# Minibinder contacts on a putative Se/S carrier protein-like domain

A proline at the end of a target strand, with a helix and the C-terminal segment nearby, marks the site described here. The target is a putative Se/S carrier protein-like domain-containing protein from the Terrabacteria group, and the sequence may cover just one domain of it.

Target sequence: MREKRPALVITFPTTAAAMGCETLCIERGLPGRTIPVPGEVAAGCGLAWKALPSDEELLRGELAAAGIPTEGYTVIDMWEVVR

Starting minibinder, 79 residues: DLKTYRLIYANGYFAAFELDENGNPVALISGPVEVDDDAPTITATVVFPDGRRYIFTVPHDPDDDDQEYIIIADDKDAQ

Predicted complex (target, then binder):
């Protein structure tokens, strides 16, 4: 069964920034996962970070502290498997 | 040479990037491209910067809008 759930999508101006975000999040145990940029979100590169909307404040702080440039923070509804 | 690739699929879109020995991304090599999300598998084409292609077929759950795959492949098998 699938449900639409709100998801935070962080976009980046460059592929290097998106890859840096993934490395940081893996190293620090931060929430989220890299996804291809959804077609409804404009972005400077083709990768985005998907997380929960409640994670926005945490991720903004961590990305800014690490010096990782971001392009935008957008909440969109995405389908997810519900068990 | 054996290369490690991460293939990511979300919301009808597919992308692929190369990983280094530590699992860190080093290059975006394909995507984002729209794919048929109703099929039980996705056939994804990775286009290398030199124009060669590597074709992957991965399992796909059409009810899941967020899937990731790790592929280890020899880049000499690219077309």

All structures and changes in binding here are computed by a model, not measured. Each round mutates the baseline, meaning the best design so far, and is compared with it.

## A binder loop and the target's Arg33–Pro36 strand

Round 1 makes P25Q in a binder loop. The model cannot place the starting design on the target with confidence, so Pro25 has no contacts to describe. Predicted affinity stays about level, and the mutation is dropped. Gln25 only grazes the target's Met19 and Leu47, probably too lightly to matter.

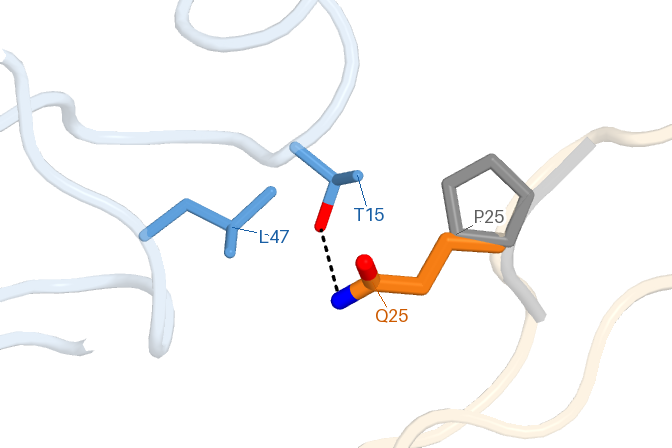
P25Q near target Thr15 and Leu47, with the old binder laid onto the new pose, the old side chain gray, the new one orange and target residues blue. Each close-up shows one of several predicted models, with close polar atoms joined by dashes; a bond that most other predictions lack is treated as absent in the text.

Round 2 makes D66R in binder strand 6, where the contacts of Asp66 are likewise unknown. Predicted affinity rises sharply, and the variant becomes the baseline. Arg66 lies against the target's Arg33 and hydrogen-bonds to the backbone of target Thr34. Two arginines can stack their flat guanidinium groups despite sharing a charge, which may be why this pairing is tolerated.

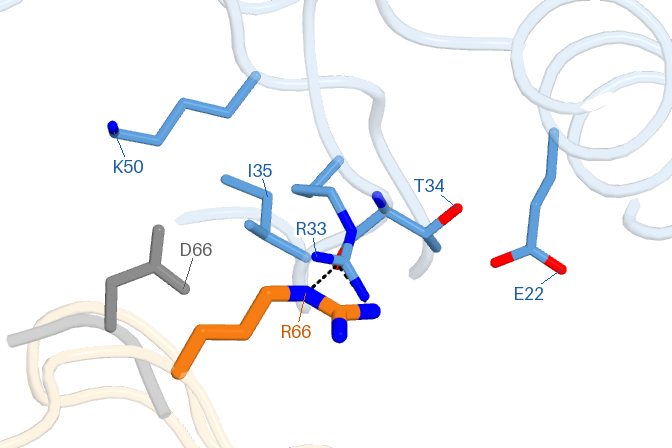
D66R with target Glu22, Arg33, Thr34, Ile35 and Lys50.

Round 3 tests I8V in binder strand 1, where Ile8 rests on the target's Pro36. By the model, the variant is far less likely to bind, so Ile8 stays. With valine there is no reliable placement. Valine is just one carbon smaller, which suggests that the side chain needs its full reach to meet the proline ring.

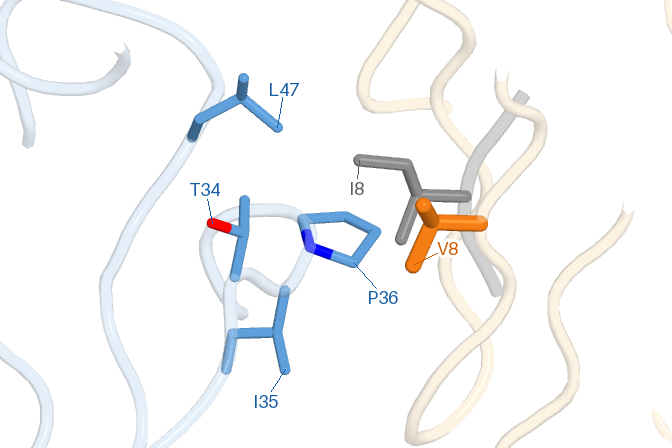
I8V with target Thr34, Ile35, Pro36 and Leu47.

## The binder's acidic loop and strand 1

Round 4 combines I29A in binder strand 3 with D64E in a loop. Ile29 has no consistent contact with the target, while Asp64 forms a salt bridge with target Arg83. Predicted affinity rises, and both mutations enter the baseline.

Glu64 keeps the salt bridge, and Ala29 also lacks a steady partner. Elsewhere, binder Ile8 gains contact with target Thr34, binder Phe17 with target Met19, and binder Leu28 with target Gly46. Binder Asn11 leaves target Lys50, and binder Pro32 leaves target Pro36 and Gly46. The binder seems to settle differently, but neither mutation can be credited alone.

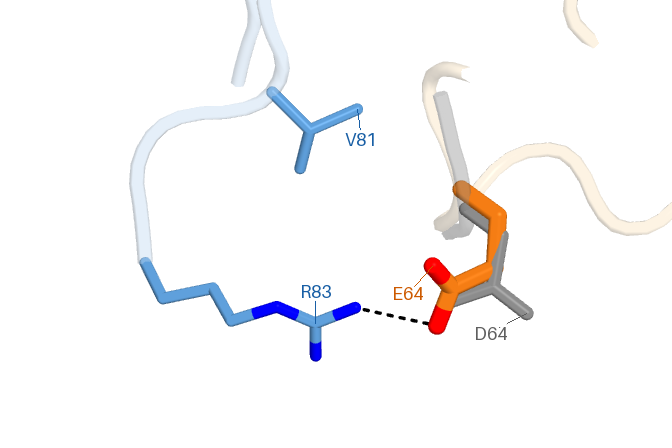
D64E with target Val81 and Arg83.

Round 5 pairs A10V in strand 1 with D65Q in the acidic loop. Ala10 sits against target Ile35. Asp65 touches the target's Val81 and similarly charged Glu80, and hydrogen-bonds to the Val81 backbone. Predicted affinity falls steeply, and neither mutation is kept. The model no longer settles on a binding position. Crowding by the branched valine or disruption of the loop could be responsible, and this round cannot separate them.

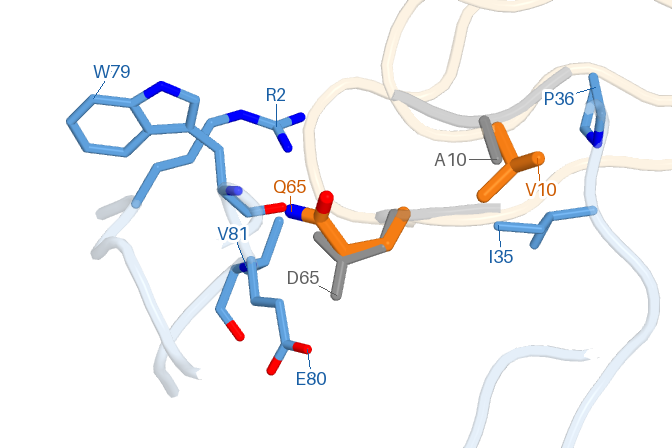
A10V and D65Q, with the variant laid onto the earlier design's pose, near target Ile35, Pro36, Glu80 and Val81.

Round 6 makes I8L, replacing an isoleucine that now touches target Thr34 and Pro36. The variant is about as likely to bind as the baseline, by the model, and Ile8 is retained. Leu8 meets the same residues. Alongside the valine result, this suggests that nonpolar size matters more here than where the side chain branches.

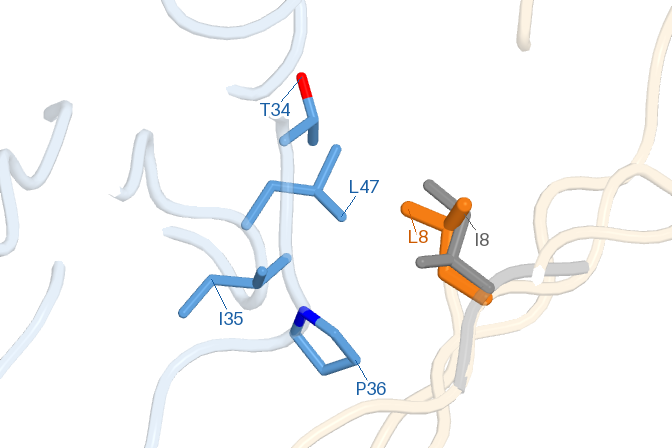
I8L with target Thr34, Ile35, Pro36 and Leu47.

## Around target Arg33 and Glu80, and an outlying binder loop

Round 7 applies R66D, restoring the starting residue in place of the arginine that contacts target Arg33 and the Thr34 backbone. Predicted affinity falls, so Arg66 remains. Asp66 still touches Arg33 and forms salt bridges with it and with target Lys50, but the backbone hydrogen bond is gone. Opposite charges apparently do not make up for arginine's reach and hydrogen bonding.

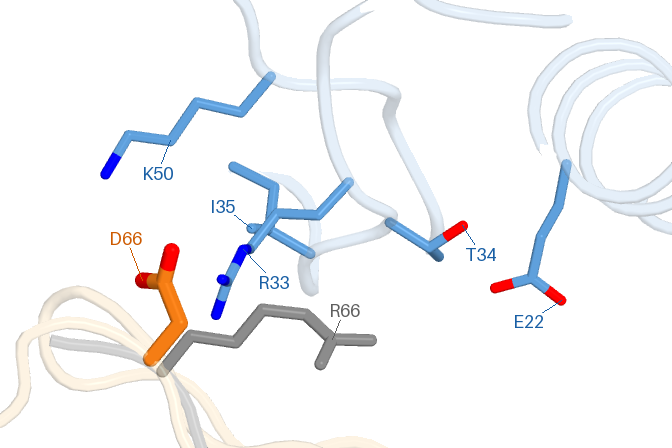
R66D with target Glu22, Arg33, Thr34, Ile35 and Lys50.

Round 8 reverses the neighboring charge with D65R. Asp65 lies against target Glu80 and Val81 and bonds to the Val81 backbone. The model rates this variant much less likely to bind, and it is set aside. No dependable complex emerges, although arginine might seem a natural partner for Glu80. The short aspartate may help shape the binder's loop in a way that outweighs the nearby like charge.

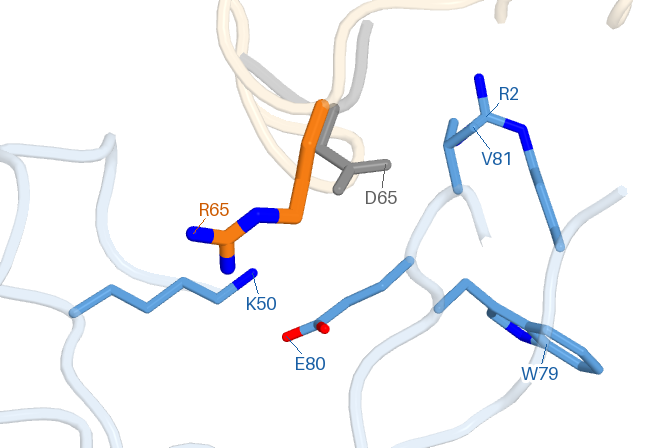
D65R, with the variant laid onto the earlier design's pose, near target Arg2, Lys50, Trp79, Glu80 and Val81.

Round 9, R66Y, puts an aromatic ring where arginine meets target Arg33 and Thr34. The result is a fall in predicted affinity, leaving the baseline unchanged. Tyr66 presses against target Arg33 and Ile35 and keeps the hydrogen bond to the Thr34 backbone. However, binder Asp63 loses its backbone hydrogen bond to target Arg83, so fitting the ring may disturb the adjoining loop.

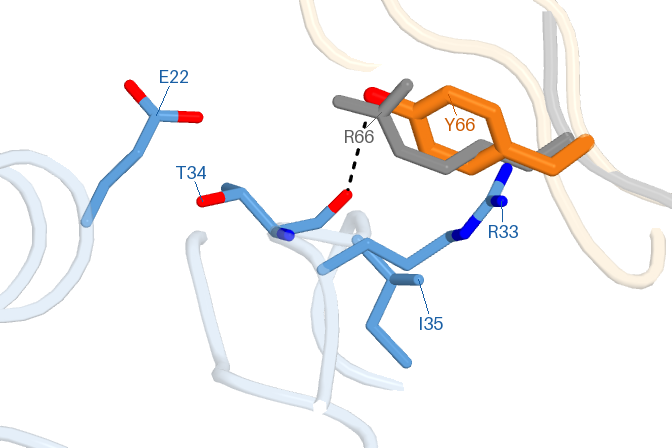
R66Y with target Glu22, Arg33, Thr34 and Ile35.

Round 10 makes E21A in a binder loop, where Glu21 has no lasting contact with the target. Predicted affinity is essentially unchanged, and the mutation is not carried forward. Ala21 finds no partner either, as expected for a position outside the interface.

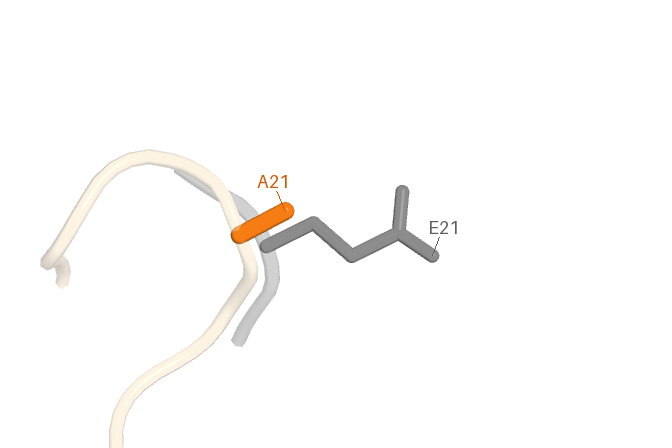
E21A, with no target residue close enough to be drawn.

Round 11 tests R66K, keeping the positive charge of the residue that lies along target Arg33 and bonds to Thr34. Binding becomes less likely, by the model, and Arg66 stays. Lys66 preserves those contacts, while binder Glu68 now sits near the like charge of target Glu22. That repulsion may contribute. Since aspartate, tyrosine and lysine all trail arginine, the guanidinium group probably offers a fit that neither charge nor the backbone bond supplies alone.

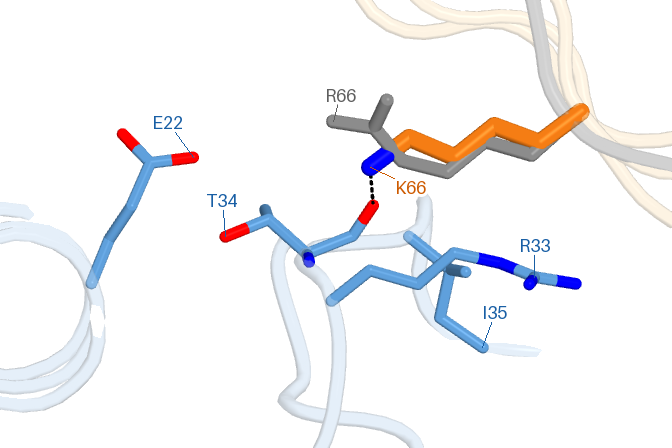
R66K with target Glu22, Arg33, Thr34 and Ile35.

## The binder sheet over target Pro36 and Met19

Round 12 combines A15H in binder strand 2 with E64D. Ala15 touches target Pro36, and Glu64 forms the salt bridge with target Arg83. Predicted affinity falls a long way, and both mutations are discarded. The variant cannot be placed reliably. Asp64 is compatible with a defined complex in round 2, so histidine crowding the proline is the likelier cause, although it is not tested alone.

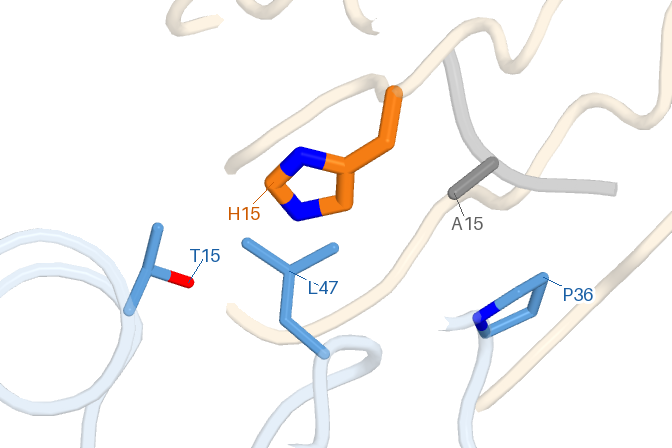
A15H with target Thr15, Pro36 and Leu47.

Round 13 makes I8E, introducing an acid where isoleucine covers target Thr34 and Pro36. By the model, binding is far less likely, and the baseline keeps Ile8. No trustworthy arrangement remains from which to read contacts. Burying a carboxylate against a proline ring is probably costly, consistent with this position preferring a nonpolar side chain the size of isoleucine or leucine.

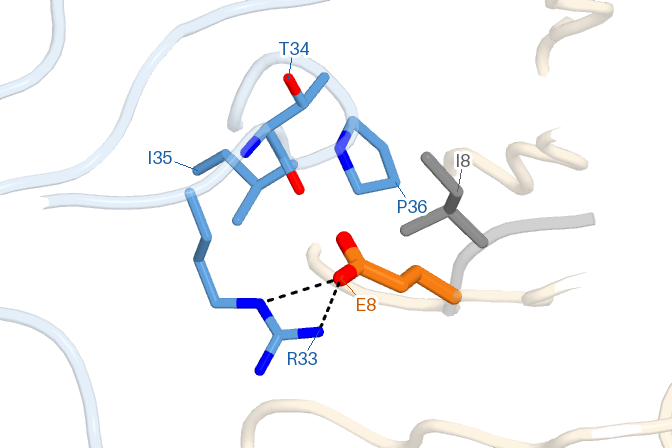
I8E with target Arg33, Thr34, Ile35 and Pro36.

Round 14 makes F17L in binder strand 2, where Phe17 contacts the target's Met19 and Leu47. Predicted affinity rises, and Leu17 joins the baseline. It keeps the contact with Met19, on the target helix, and gives up Leu47. The contacts alone do not explain the gain, though a smaller aliphatic side chain may sit more comfortably against the helix.

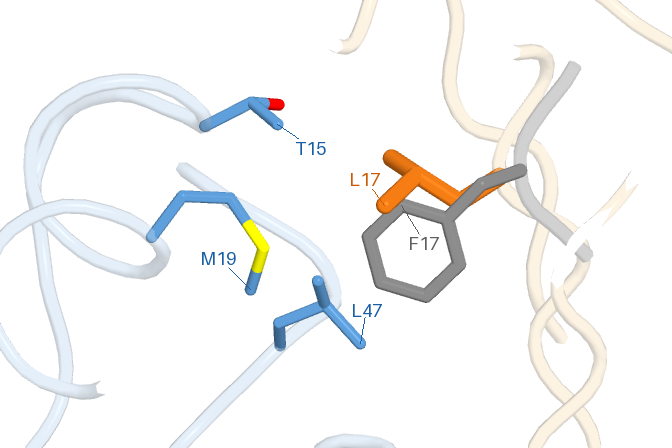
F17L with target Thr15, Met19 and Leu47.

## The target's C-terminal strand and Ile35

Round 15 changes two binder loops with N11E and D65A. Asn11 rests on target Met78 and hydrogen-bonds to the backbone of target Trp79, while Asp65 touches target Glu80. A large fall in predicted affinity follows, and neither mutation is adopted.

Glu11 retains the asparagine's contacts and adds packing against Trp79, whereas Ala65 only brushes target Trp79, Glu80 and Val81. Binder Arg66 gains contact with target Ile35, but binder Pro62 loses its backbone hydrogen bond to target Arg2. A loosened acidic loop would fit the other results at position 65, although the new charge at position 11 may also contribute.

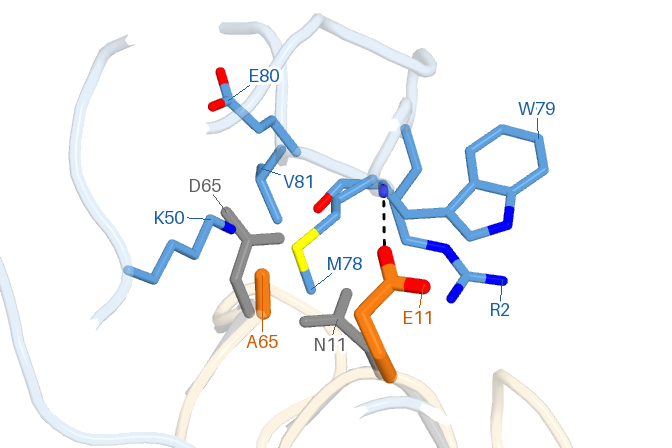
N11E and D65A with target Arg2, Lys50, Met78, Trp79, Glu80 and Val81.

Round 16 tests A10Y in binder strand 1, where Ala10 meets target Ile35. The model makes this variant less likely to bind, so Ala10 stays. Tyr10 reaches target Ile35, Pro36, Lys50 and Met78, but binder Glu64 loses its salt bridge with target Arg83, and binder Asp65 is no longer near the charge of target Glu80. The ring appears to gain local contact at the cost of displacing the acidic loop from the target's tail.

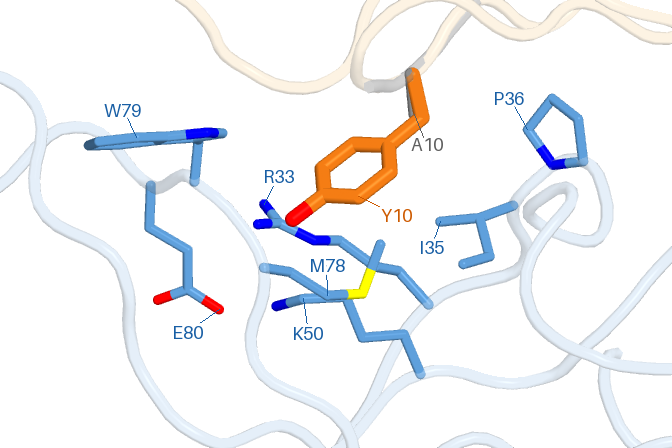
A10Y with target residues including Ile35, Pro36, Lys50 and Met78.

## The whole interface

The best design overall is the baseline from round 14, carrying F17L, I29A, D64E and D66R. Its predicted affinity is far above that of the start, and its interface is modelled with confidence.

Final sequence: DLKTYRLIYANGYFAALELDENGNPVALASGPVEVDDDAPTITATVVFPDGRRYIFTVPHDPDEDRQEYIIIADDKDAQ

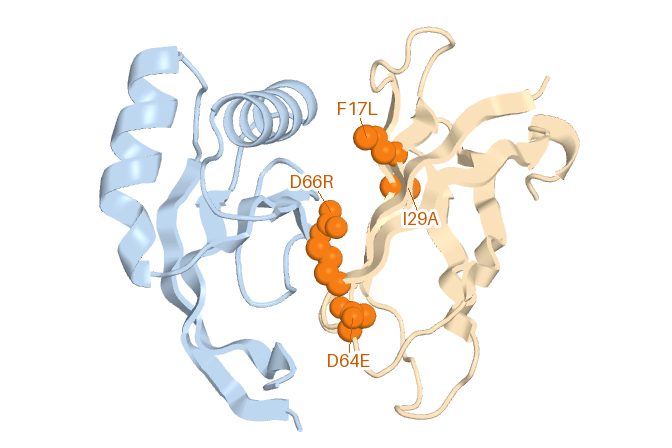
The whole final complex, with the target pale blue, the binder pale orange and side chains that differ from the start shown as orange spheres.

The predictions favor a binder that lays a closely fitting nonpolar surface over the target's Thr34–Pro36 stretch. Binder position 8 suits isoleucine or leucine. Alanine is favored at positions 10 and 15, though the evidence at 15 comes only from a paired mutation. Binder Tyr13, never varied, extends this surface over target Pro36, Pro38 and Gly39 and bonds to the Gly39 backbone.

At the target helix, leucine is preferred to phenylalanine at binder position 17, against target Met19. Nearby, binder Arg6 forms a salt bridge with target Glu22, binder Pro25 touches target Thr15 and Met19, and binder Leu28 covers target Gly46 and Leu47.

On the polar side, the predictions favor arginine at binder position 66, lying against target Arg33 and bonding to the Thr34 backbone. They also favor an intact acidic loop, with Asp65 retained, Glu64 paired with target Arg83, and backbone hydrogen bonds from binder Pro62 and Asp63 to target Arg2 and Arg83. They argue against valine or glutamate at position 8, bulky residues at 10 and probably 15, and choosing residues at 65 or 66 simply to complement the nearest target charge.